# Nanobody substitutions at a helical surface of a SpoIIAA-like protein

The target is a SpoIIAA-like protein from Flavobacteriaceae. Its site combines exposed helical surfaces with neighboring loops. All structures here are computed, and every effect on binding is a prediction drawn from them, not a measurement.

Target sequence: MQEQLDFCELDFYENYVICRINEGEEIDAKKNNLQTDAIIKHFKGKPFVYITHRVNSYSVDPKIYYDSSEIESLVGFAVVGNTYLAVSNAEIEKLFLKKPFEIFTELDEAVDWAHTILKSK

Starting nanobody (VHH): QVQLVETGGGLVQAGGSLRLSCAASGNIDSIDVMGWFRQAPGKQRELVAAIPRDGIAGYADSVKGRFTISRDNTKGSVYLQMNSLKPEDTAVYYCAARIPGPRGQDRFYWGRGTQVTVSS

Predicted structure:
């Protein structure tokens, strides 16, 4: 169920994955590609929801989300966080991802949302 | 440190246009993303447009096709051209800037806002 990369932890479920990025990371295109390649390989092209659980401080170059928008099997993107930094960054990122994108304060809300998105696909 | 000052707000008839300007001062070379939030009375703020220093602008669905964001990296200025304005665009508009920080500790700055009122 769980896979470790150098910069994040991936916790796989039937049709969604929960990611926790390590403290202090700066996510660029290279790291994003490593993560998405591992996730797509795990789901074998089947539809999935990605949930990033922002328990640590990190930053993302929002331009990477144009590449992520092209991933056909990615059907939803959820951010879970309750800090000013996590929410403020997610608001920017939402403008760049051409997929359903939602921000939650609780992980259970994001999982419920993922089931809703996957049910309608 | 960055200070942001918005100008260009005002009263306009529905269907009209306004152009907002925001001037940044201080550490402007470190700003990687600039954008515009808006907040109407009794509503949560909404990021309506953002533009990276060297990338393609992003827009909220509510304004896409009507609003255009642009920036001048040399001056540290950002602009919002608002066309085909609707009463629901009435809000205080805030300029915003992001500076990347070490170890993912990004910093966010905002102006005091400028009122935009769209009458029917």
């Amino acid at each position: 169920m769980q896979e470790q990369l150098d910069f994040c932890e991936l916790d796989f479920y039937e049709n969604y994955v929960i990611c926790r990025i390590n403290e202090g990371e700066e996510i660029d295109a290279k790291k994003n590609n490593l993560q998405t390649d591992a996730i797509i390989k795990h789901f074998k092209g089947k539809p999935f929801v990605y949930i990033t659980h922002r328990v640590n401080s990190y930053s993302v170059d929002p331009k990477i989300y144009y590449d992520s928008s092209e991933i056909e099997s990615l059907v939803g993107f959820a951010v879970v966080g309750n800090t000013y930094l996590a929410v403020s960054n997610a608001e920017i990122e939402k403008l760049f991802l051409k997929k359903p994108f939602e921000i939650f304060t609780e992980l259970d809300e994001a999982v419920d949302w993922a089931h809703t998105i996957l049910k309608s696909k | 440190q960055v200070q942001l000052v918005e100008t260009g707000g005002g009263l306009v008839q529905a269907g009209g246009s306004l152009r907002l300007s925001c001037a940044a001062s201080g550490n402007i070379d470190s700003i990687d993303v600039m954008g515009w939030f808006r907040q109407a009375p009794g509503k949560q703020r909404e990021l309506v447009a953002a533009i990276p220093r060297d990338g393609i602008a992003g827009y909220a669905d509510s304004v896409k096709g009507r609003f255009t964001i642009s920036r001048d990296n040399t001056k540290g200025s950002v602009y919002l051209q608002m066309n085909s304005l609707k009463p629901e665009d009435t809000a205080v508009y805030y300029c915003a800037a992001r500076i990347p920080g070490p170890r993912g500790q990004d910093r966010f700055y905002w102006g005091r806002g400028t009122q935009v009122t769209v009458s029917s």

Numbering is sequential along each chain, not by an antibody scheme. Substitutions are always in the binder, and each candidate is compared with the parent, the best design so far.

Initially, the binder's CDR2 loop faces target Lys63, Tyr66 and Phe96, while CDR3 meets target Tyr84, Leu85 and Asn89. Framework Leu47 rests against target Glu91, Ile92 and Leu95.

## CDR3 and the surface around target Asn89

The candidate p.Gly55Asn/p.Asp106Asn is strongly disfavored by the calculation. Binder position 55, in CDR2, has no stable contact either way. In CDR3, Asn106 keeps the hydrogen bond to target Asn89 but leaves target Leu85, and binder Arg98 loses its bond to the target Val60 backbone. Either substitution could be responsible.

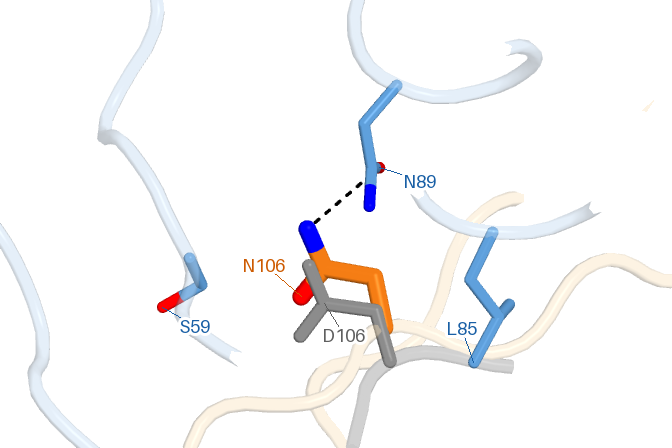
Close-up of p.Asp106Asn with target Ser59, Leu85 and Asn89, showing the old side chain in gray, the new in orange and target residues in blue. Throughout, dashed lines are the polar contacts of just the one model drawn; the description keeps to bonds found in a majority of the models.

With p.Gly58Met/p.Asp106His, predicted binding is much weaker. Binder Gly58, in CDR2, grazes target Tyr66, Leu95 and Phe96 in the parent. The candidate cannot be placed reliably, so crowding by methionine or by the histidine ring near target Asn89 remains conjecture.

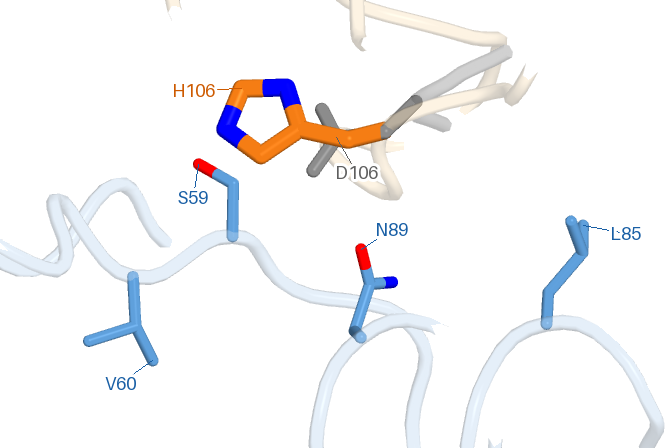
The p.Asp106His substitution with target Ser59, Val60, Leu85 and Asn89.

The pair p.Gly58Val/p.Phe108Met comes out behind in the prediction. Binder Val58 gains packing against target Leu95 and Phe96. However, Met108 in CDR3 contacts target Ile92 instead of Tyr84, Leu85, Ser88 and Asn89, and binder Arg98 loses its bond to Asn89. A flexible chain probably covers this helix less well than a flat ring.

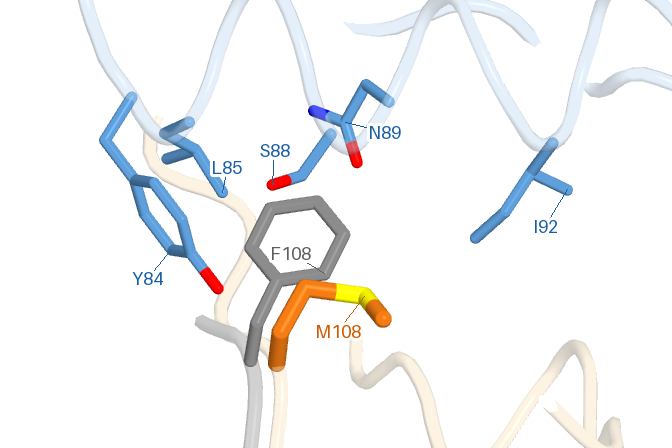
The p.Phe108Met substitution with target Tyr84, Leu85, Ser88, Asn89 and Ile92.

For p.Tyr59Ala/p.Gly104Leu, the modelled interaction gets far weaker, and its geometry is uncertain. In the parent, binder Tyr59 only brushes target Leu95, while Gly104 in CDR3 skims the target loops around Glu26 and Ser59. That close approach may leave no room for a side chain.

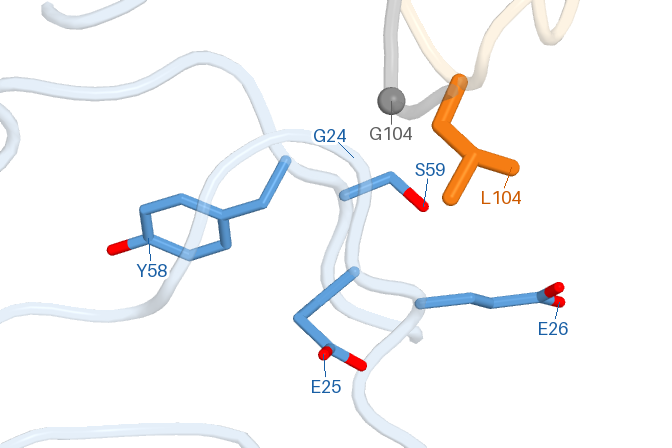
The p.Gly104Leu substitution with target Gly24, Glu25, Glu26, Tyr58 and Ser59.

The calculation heavily disfavors p.Arg98Asn/p.Asp106Glu. Both parental CDR3 residues hydrogen-bond to target Asn89, and Arg98 also reaches the target Val60 backbone. Shortening one and lengthening the other plausibly upsets that arrangement, although no dependable model emerges.

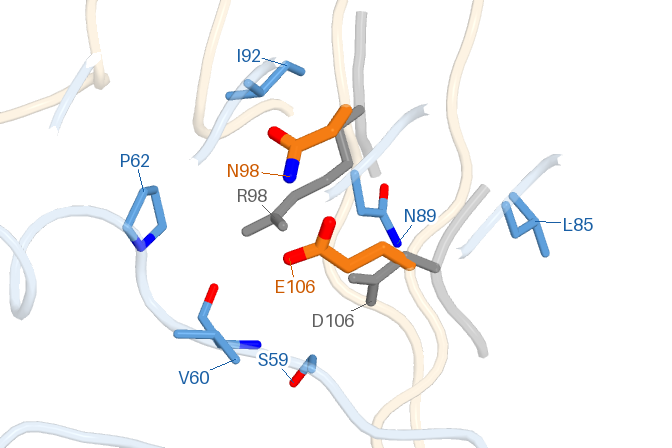
The p.Arg98Asn/p.Asp106Glu pair with target Ser59, Val60, Leu85 and Asn89.

## The patch around target Tyr66 and Phe96

The candidate p.Val33Leu/p.Ala50Lys falls far behind in the prediction, without a trustworthy placement. In the parent, Val33 of CDR1 sits against target Ile92, and Ala50 of CDR2 against target Phe96. Added bulk and a charge probably suit these close, nonpolar contacts poorly.

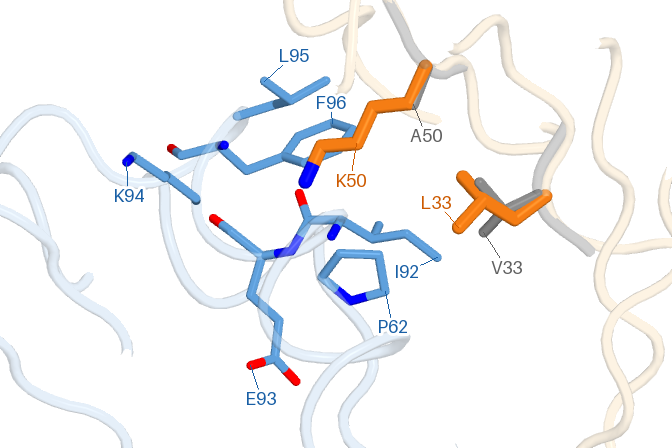
The p.Val33Leu/p.Ala50Lys variant, laid onto the earlier design's pose, with target Ile92, Leu95 and Phe96.

Predicted binding is stronger with p.Pro52Leu/p.Ile56Phe, which becomes the parent. In CDR2, Leu52 retains target Lys63 and Phe96 and adds Pro62, while Phe56 extends from target Tyr66 to Phe96. Fuller hydrophobic coverage seems to outweigh the loss of binder Arg98's bond to the target Val60 backbone.

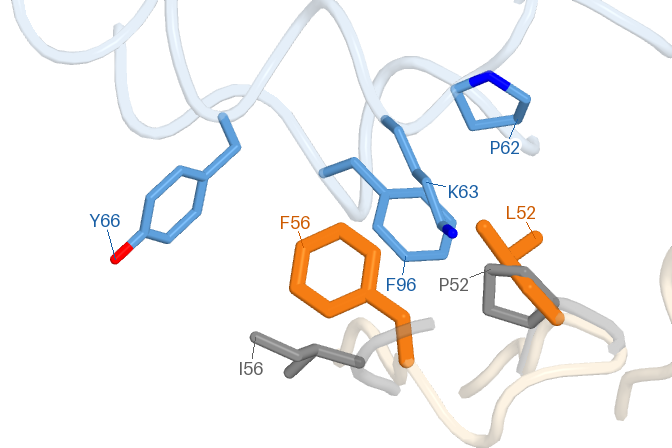
The p.Pro52Leu/p.Ile56Phe pair with target Pro62, Lys63, Tyr66 and Phe96.

The combination p.Phe56Trp/p.Asp106Ser is disfavored by the calculation. Binder Trp56 spreads across target Lys63, Tyr65, Tyr66 and Phe96, but Ser106 no longer hydrogen-bonds to target Asn89. That polar loss may cost more than the larger ring supplies.

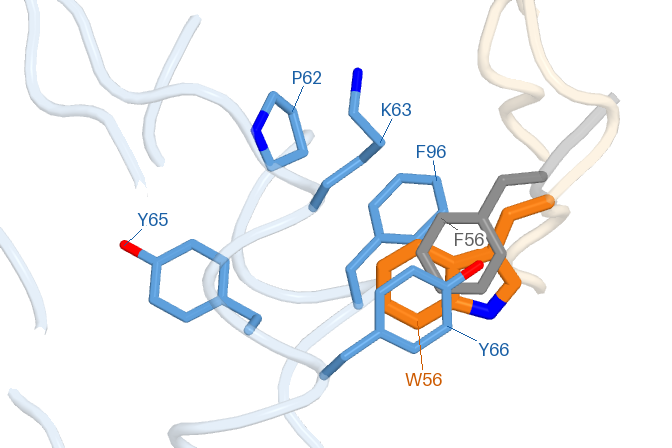
The p.Phe56Trp substitution with target Pro62, Lys63, Tyr65, Tyr66 and Phe96.

The pair p.Gly58Glu/p.Tyr59Phe comes out ahead in the prediction and is carried forward. Where glycine offered little, binder Glu58 lies against target Tyr66, Leu95 and Phe96, hydrogen-bonds to Tyr66 and forms a salt bridge with target Lys98. Its nonpolar stem and charged tip appear to match the patch and its rim. Binder Phe59 stays marginal, and Phe56 leaves target Phe96.

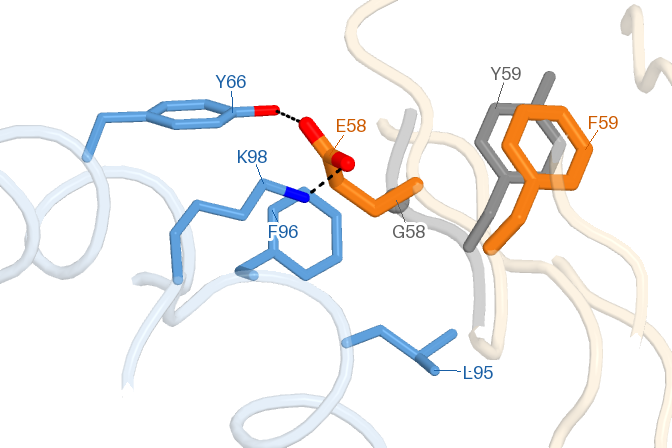
The p.Gly58Glu/p.Tyr59Phe pair with target Tyr66, Leu95, Phe96 and Lys98.

## The CDR3 tip and the CDR2 strand

With p.Pro102Leu/p.Gly104Phe, predicted binding is much weaker. Binder Leu102 remains peripheral near target Glu26, and Phe104 only grazes target Ser57, giving up glycine's broad approach. Framework Phe37 and Leu47 lose target Glu91, suggesting that a bulkier CDR3 tip shifts the whole binder.

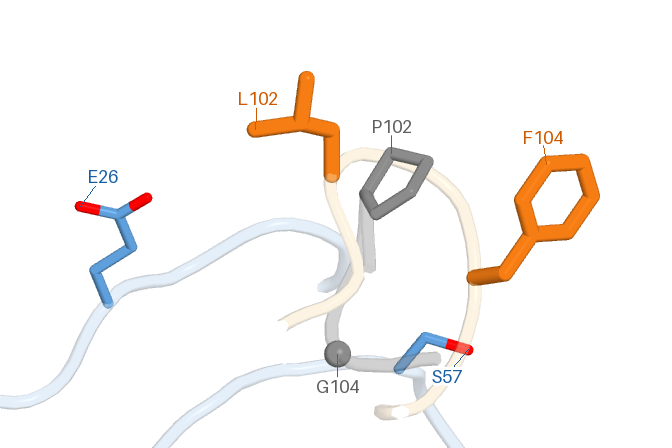
The p.Pro102Leu/p.Gly104Phe pair with target Glu26 and Ser57, the old binder laid onto the new pose.

The modelled interaction gets far weaker for p.Glu58Pro/p.Arg98Leu, with no credible complex. Neither replacement can supply the parent's side-chain bonds, from Glu58 to target Tyr66 and Lys98 or from binder Arg98 to target Asn89. Proline may also distort the CDR2 strand.

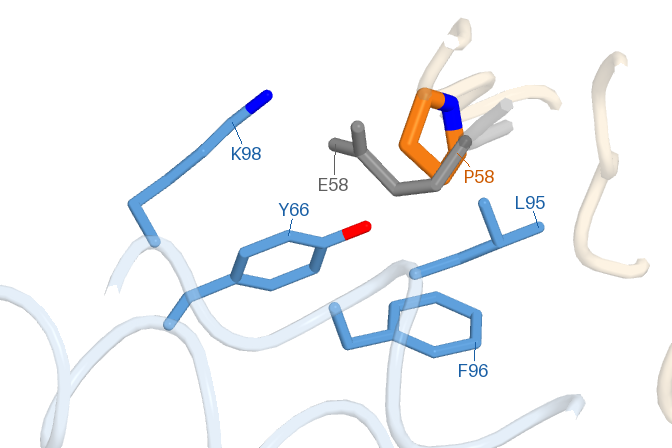
The p.Glu58Pro substitution with target Tyr66, Leu95, Phe96 and Lys98.

The candidate p.Ala57Pro/p.Gly101Glu is strongly disfavored by the calculation. Binder position 57 stays marginal to target Tyr66, while Glu101 loses glycine's light touch on target Glu26, perhaps through repulsion. The effects seem to spread, since binder Asp106 loses its bond to target Asn89 and Phe56 leaves target Lys63.

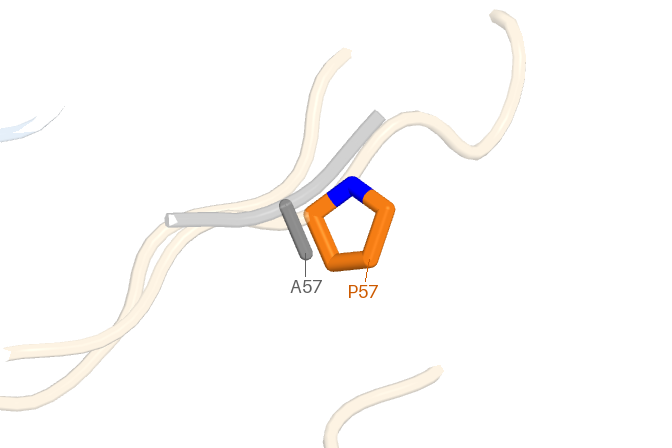
The p.Ala57Pro substitution, with no target residue close enough to be drawn.

The calculation favors p.Pro100Leu/p.Asp106Thr, making it the parent. Binder Thr106 preserves the hydrogen bond to target Asn89, and Leu100 makes a faint new contact with target Ser59. The backbones of binder Arg103 and Gly104 now bond to target Glu26, and Phe108 adds target Ile92. CDR3 apparently settles better, though neither substitution alone can be credited.

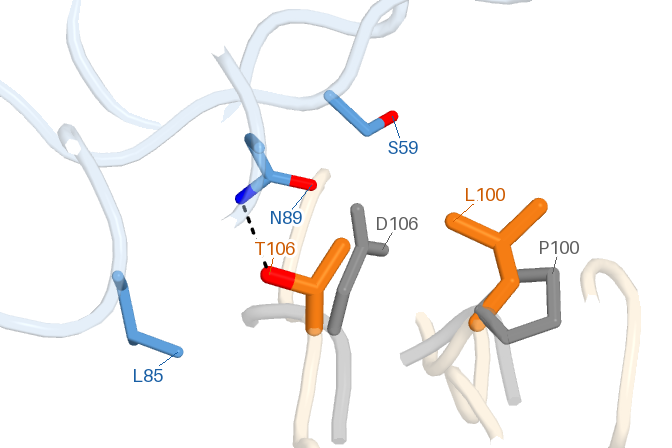
The p.Pro100Leu/p.Asp106Thr pair with target Ser59, Leu85 and Asn89.

## The helical face from target Lys63 to Phe96

Predicted binding is essentially unchanged by p.Phe56Ile/p.Phe59Tyr, and the parent is kept. Binder Ile56 meets target Lys63 and Tyr66 as phenylalanine does, and position 59 still only brushes target Leu95. These reversions suggest that the earlier gains owe more to binder Leu52 and Glu58.

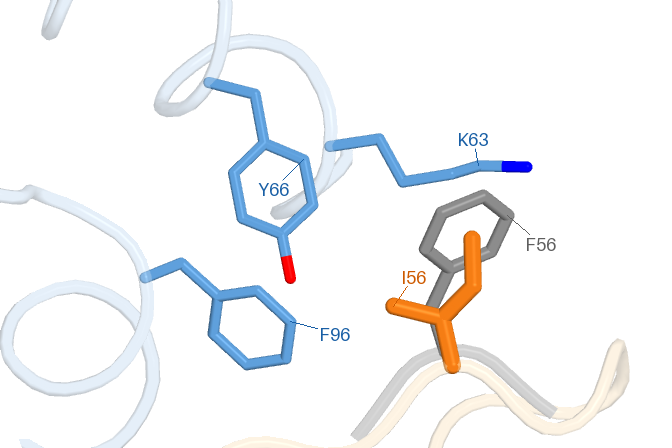
The p.Phe56Ile substitution with target Lys63, Tyr66 and Phe96.

The pair p.Glu58Leu/p.Phe108Leu comes out far behind in the prediction, and its placement is unresolved. Leucine lacks both the carboxylate that binder Glu58 offers target Tyr66 and Lys98 and the ring that Phe108 lays along the target's Tyr84–Ile92 helix. Hydrophobicity alone seems insufficient at one or both sites.

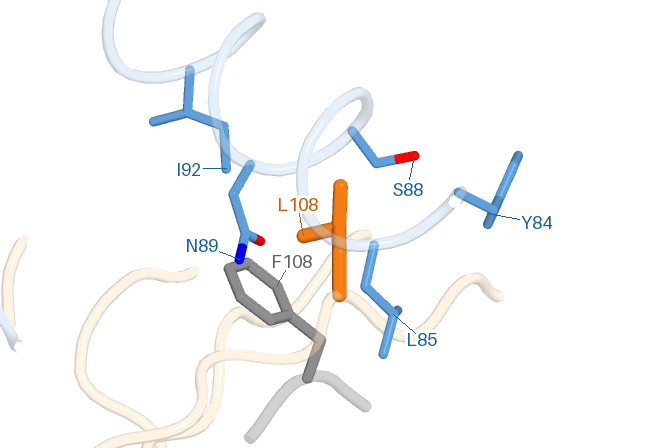
The p.Phe108Leu substitution with target Tyr84, Leu85, Ser88, Asn89 and Ile92.

For p.Leu52Asp/p.Gly101His, the modelled interaction gets weaker. Binder Asp52 forms a salt bridge with target Lys63, but approaches the like-charged target Asp61 and gives up packing on Pro62 and Phe96. Binder His101 stays peripheral near target Glu26, so the exchange at position 52 is the likelier cause.

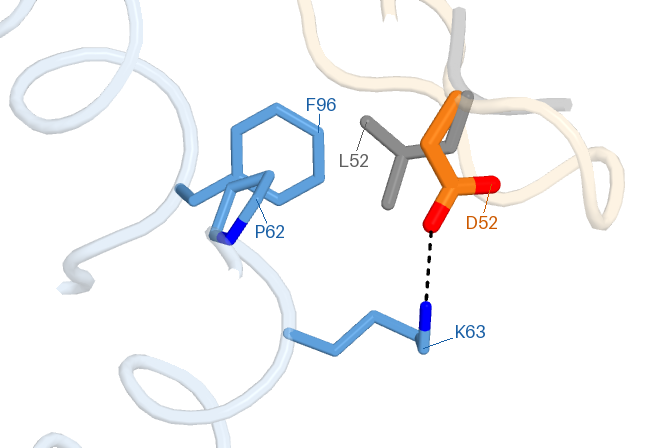
The p.Leu52Asp substitution with target Pro62, Lys63 and Phe96.

The candidate p.Phe56Leu/p.Glu58Gly is disfavored by the calculation. Binder Leu56 keeps target Lys63 and Tyr66, whereas Gly58 forfeits the bonds to target Tyr66 and Lys98 and most nearby packing. This again points to the glutamate, even though binder Lys64 no longer sits near the like-charged target Lys98.

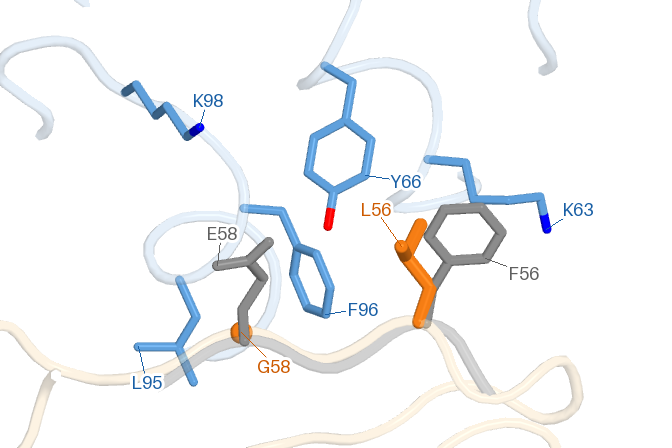
The p.Phe56Leu/p.Glu58Gly pair with target Lys63, Tyr66, Leu95, Phe96 and Lys98.

## The assembled interface

The best design carries p.Pro52Leu/p.Ile56Phe/p.Gly58Glu/p.Tyr59Phe/p.Pro100Leu/p.Asp106Thr. It comes out far ahead of the starting nanobody in the prediction, with a confidently modelled interface.

Final sequence: QVQLVETGGGLVQAGGSLRLSCAASGNIDSIDVMGWFRQAPGKQRELVAAILRDGFAEFADSVKGRFTISRDNTKGSVYLQMNSLKPEDTAVYYCAARILGPRGQTRFYWGRGTQVTVSS

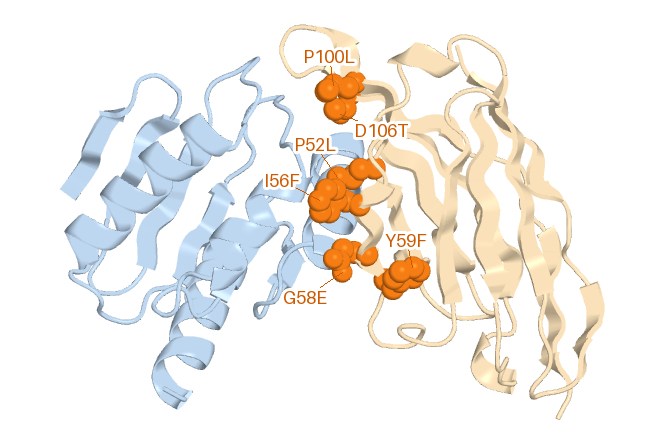
The final complex, with the target in pale blue, the binder in pale orange and side chains that differ from the start as orange spheres.

Because the substitutions come in pairs, single-position preferences are inferences. In CDR2, the predictions favor leucine at binder position 52, against target Pro62, Lys63 and Phe96, and glutamate at 58, reaching target Tyr66 and Lys98. Position 56 accepts phenylalanine or isoleucine. In CDR3, they favor phenylalanine at 108 along the helix, with Arg98 and Thr106 bonded to target Asn89. Threonine is favored alongside Leu100, with Gly104 letting the backbone reach target Glu26 and Ser59.

The predictions argue against bulk at binder position 104, charge at 52, losing the ring at 108 and removing the carboxylate at 58. They likewise favor leaving binder Val33 and Ala50 small and nonpolar against target Ile92 and Phe96.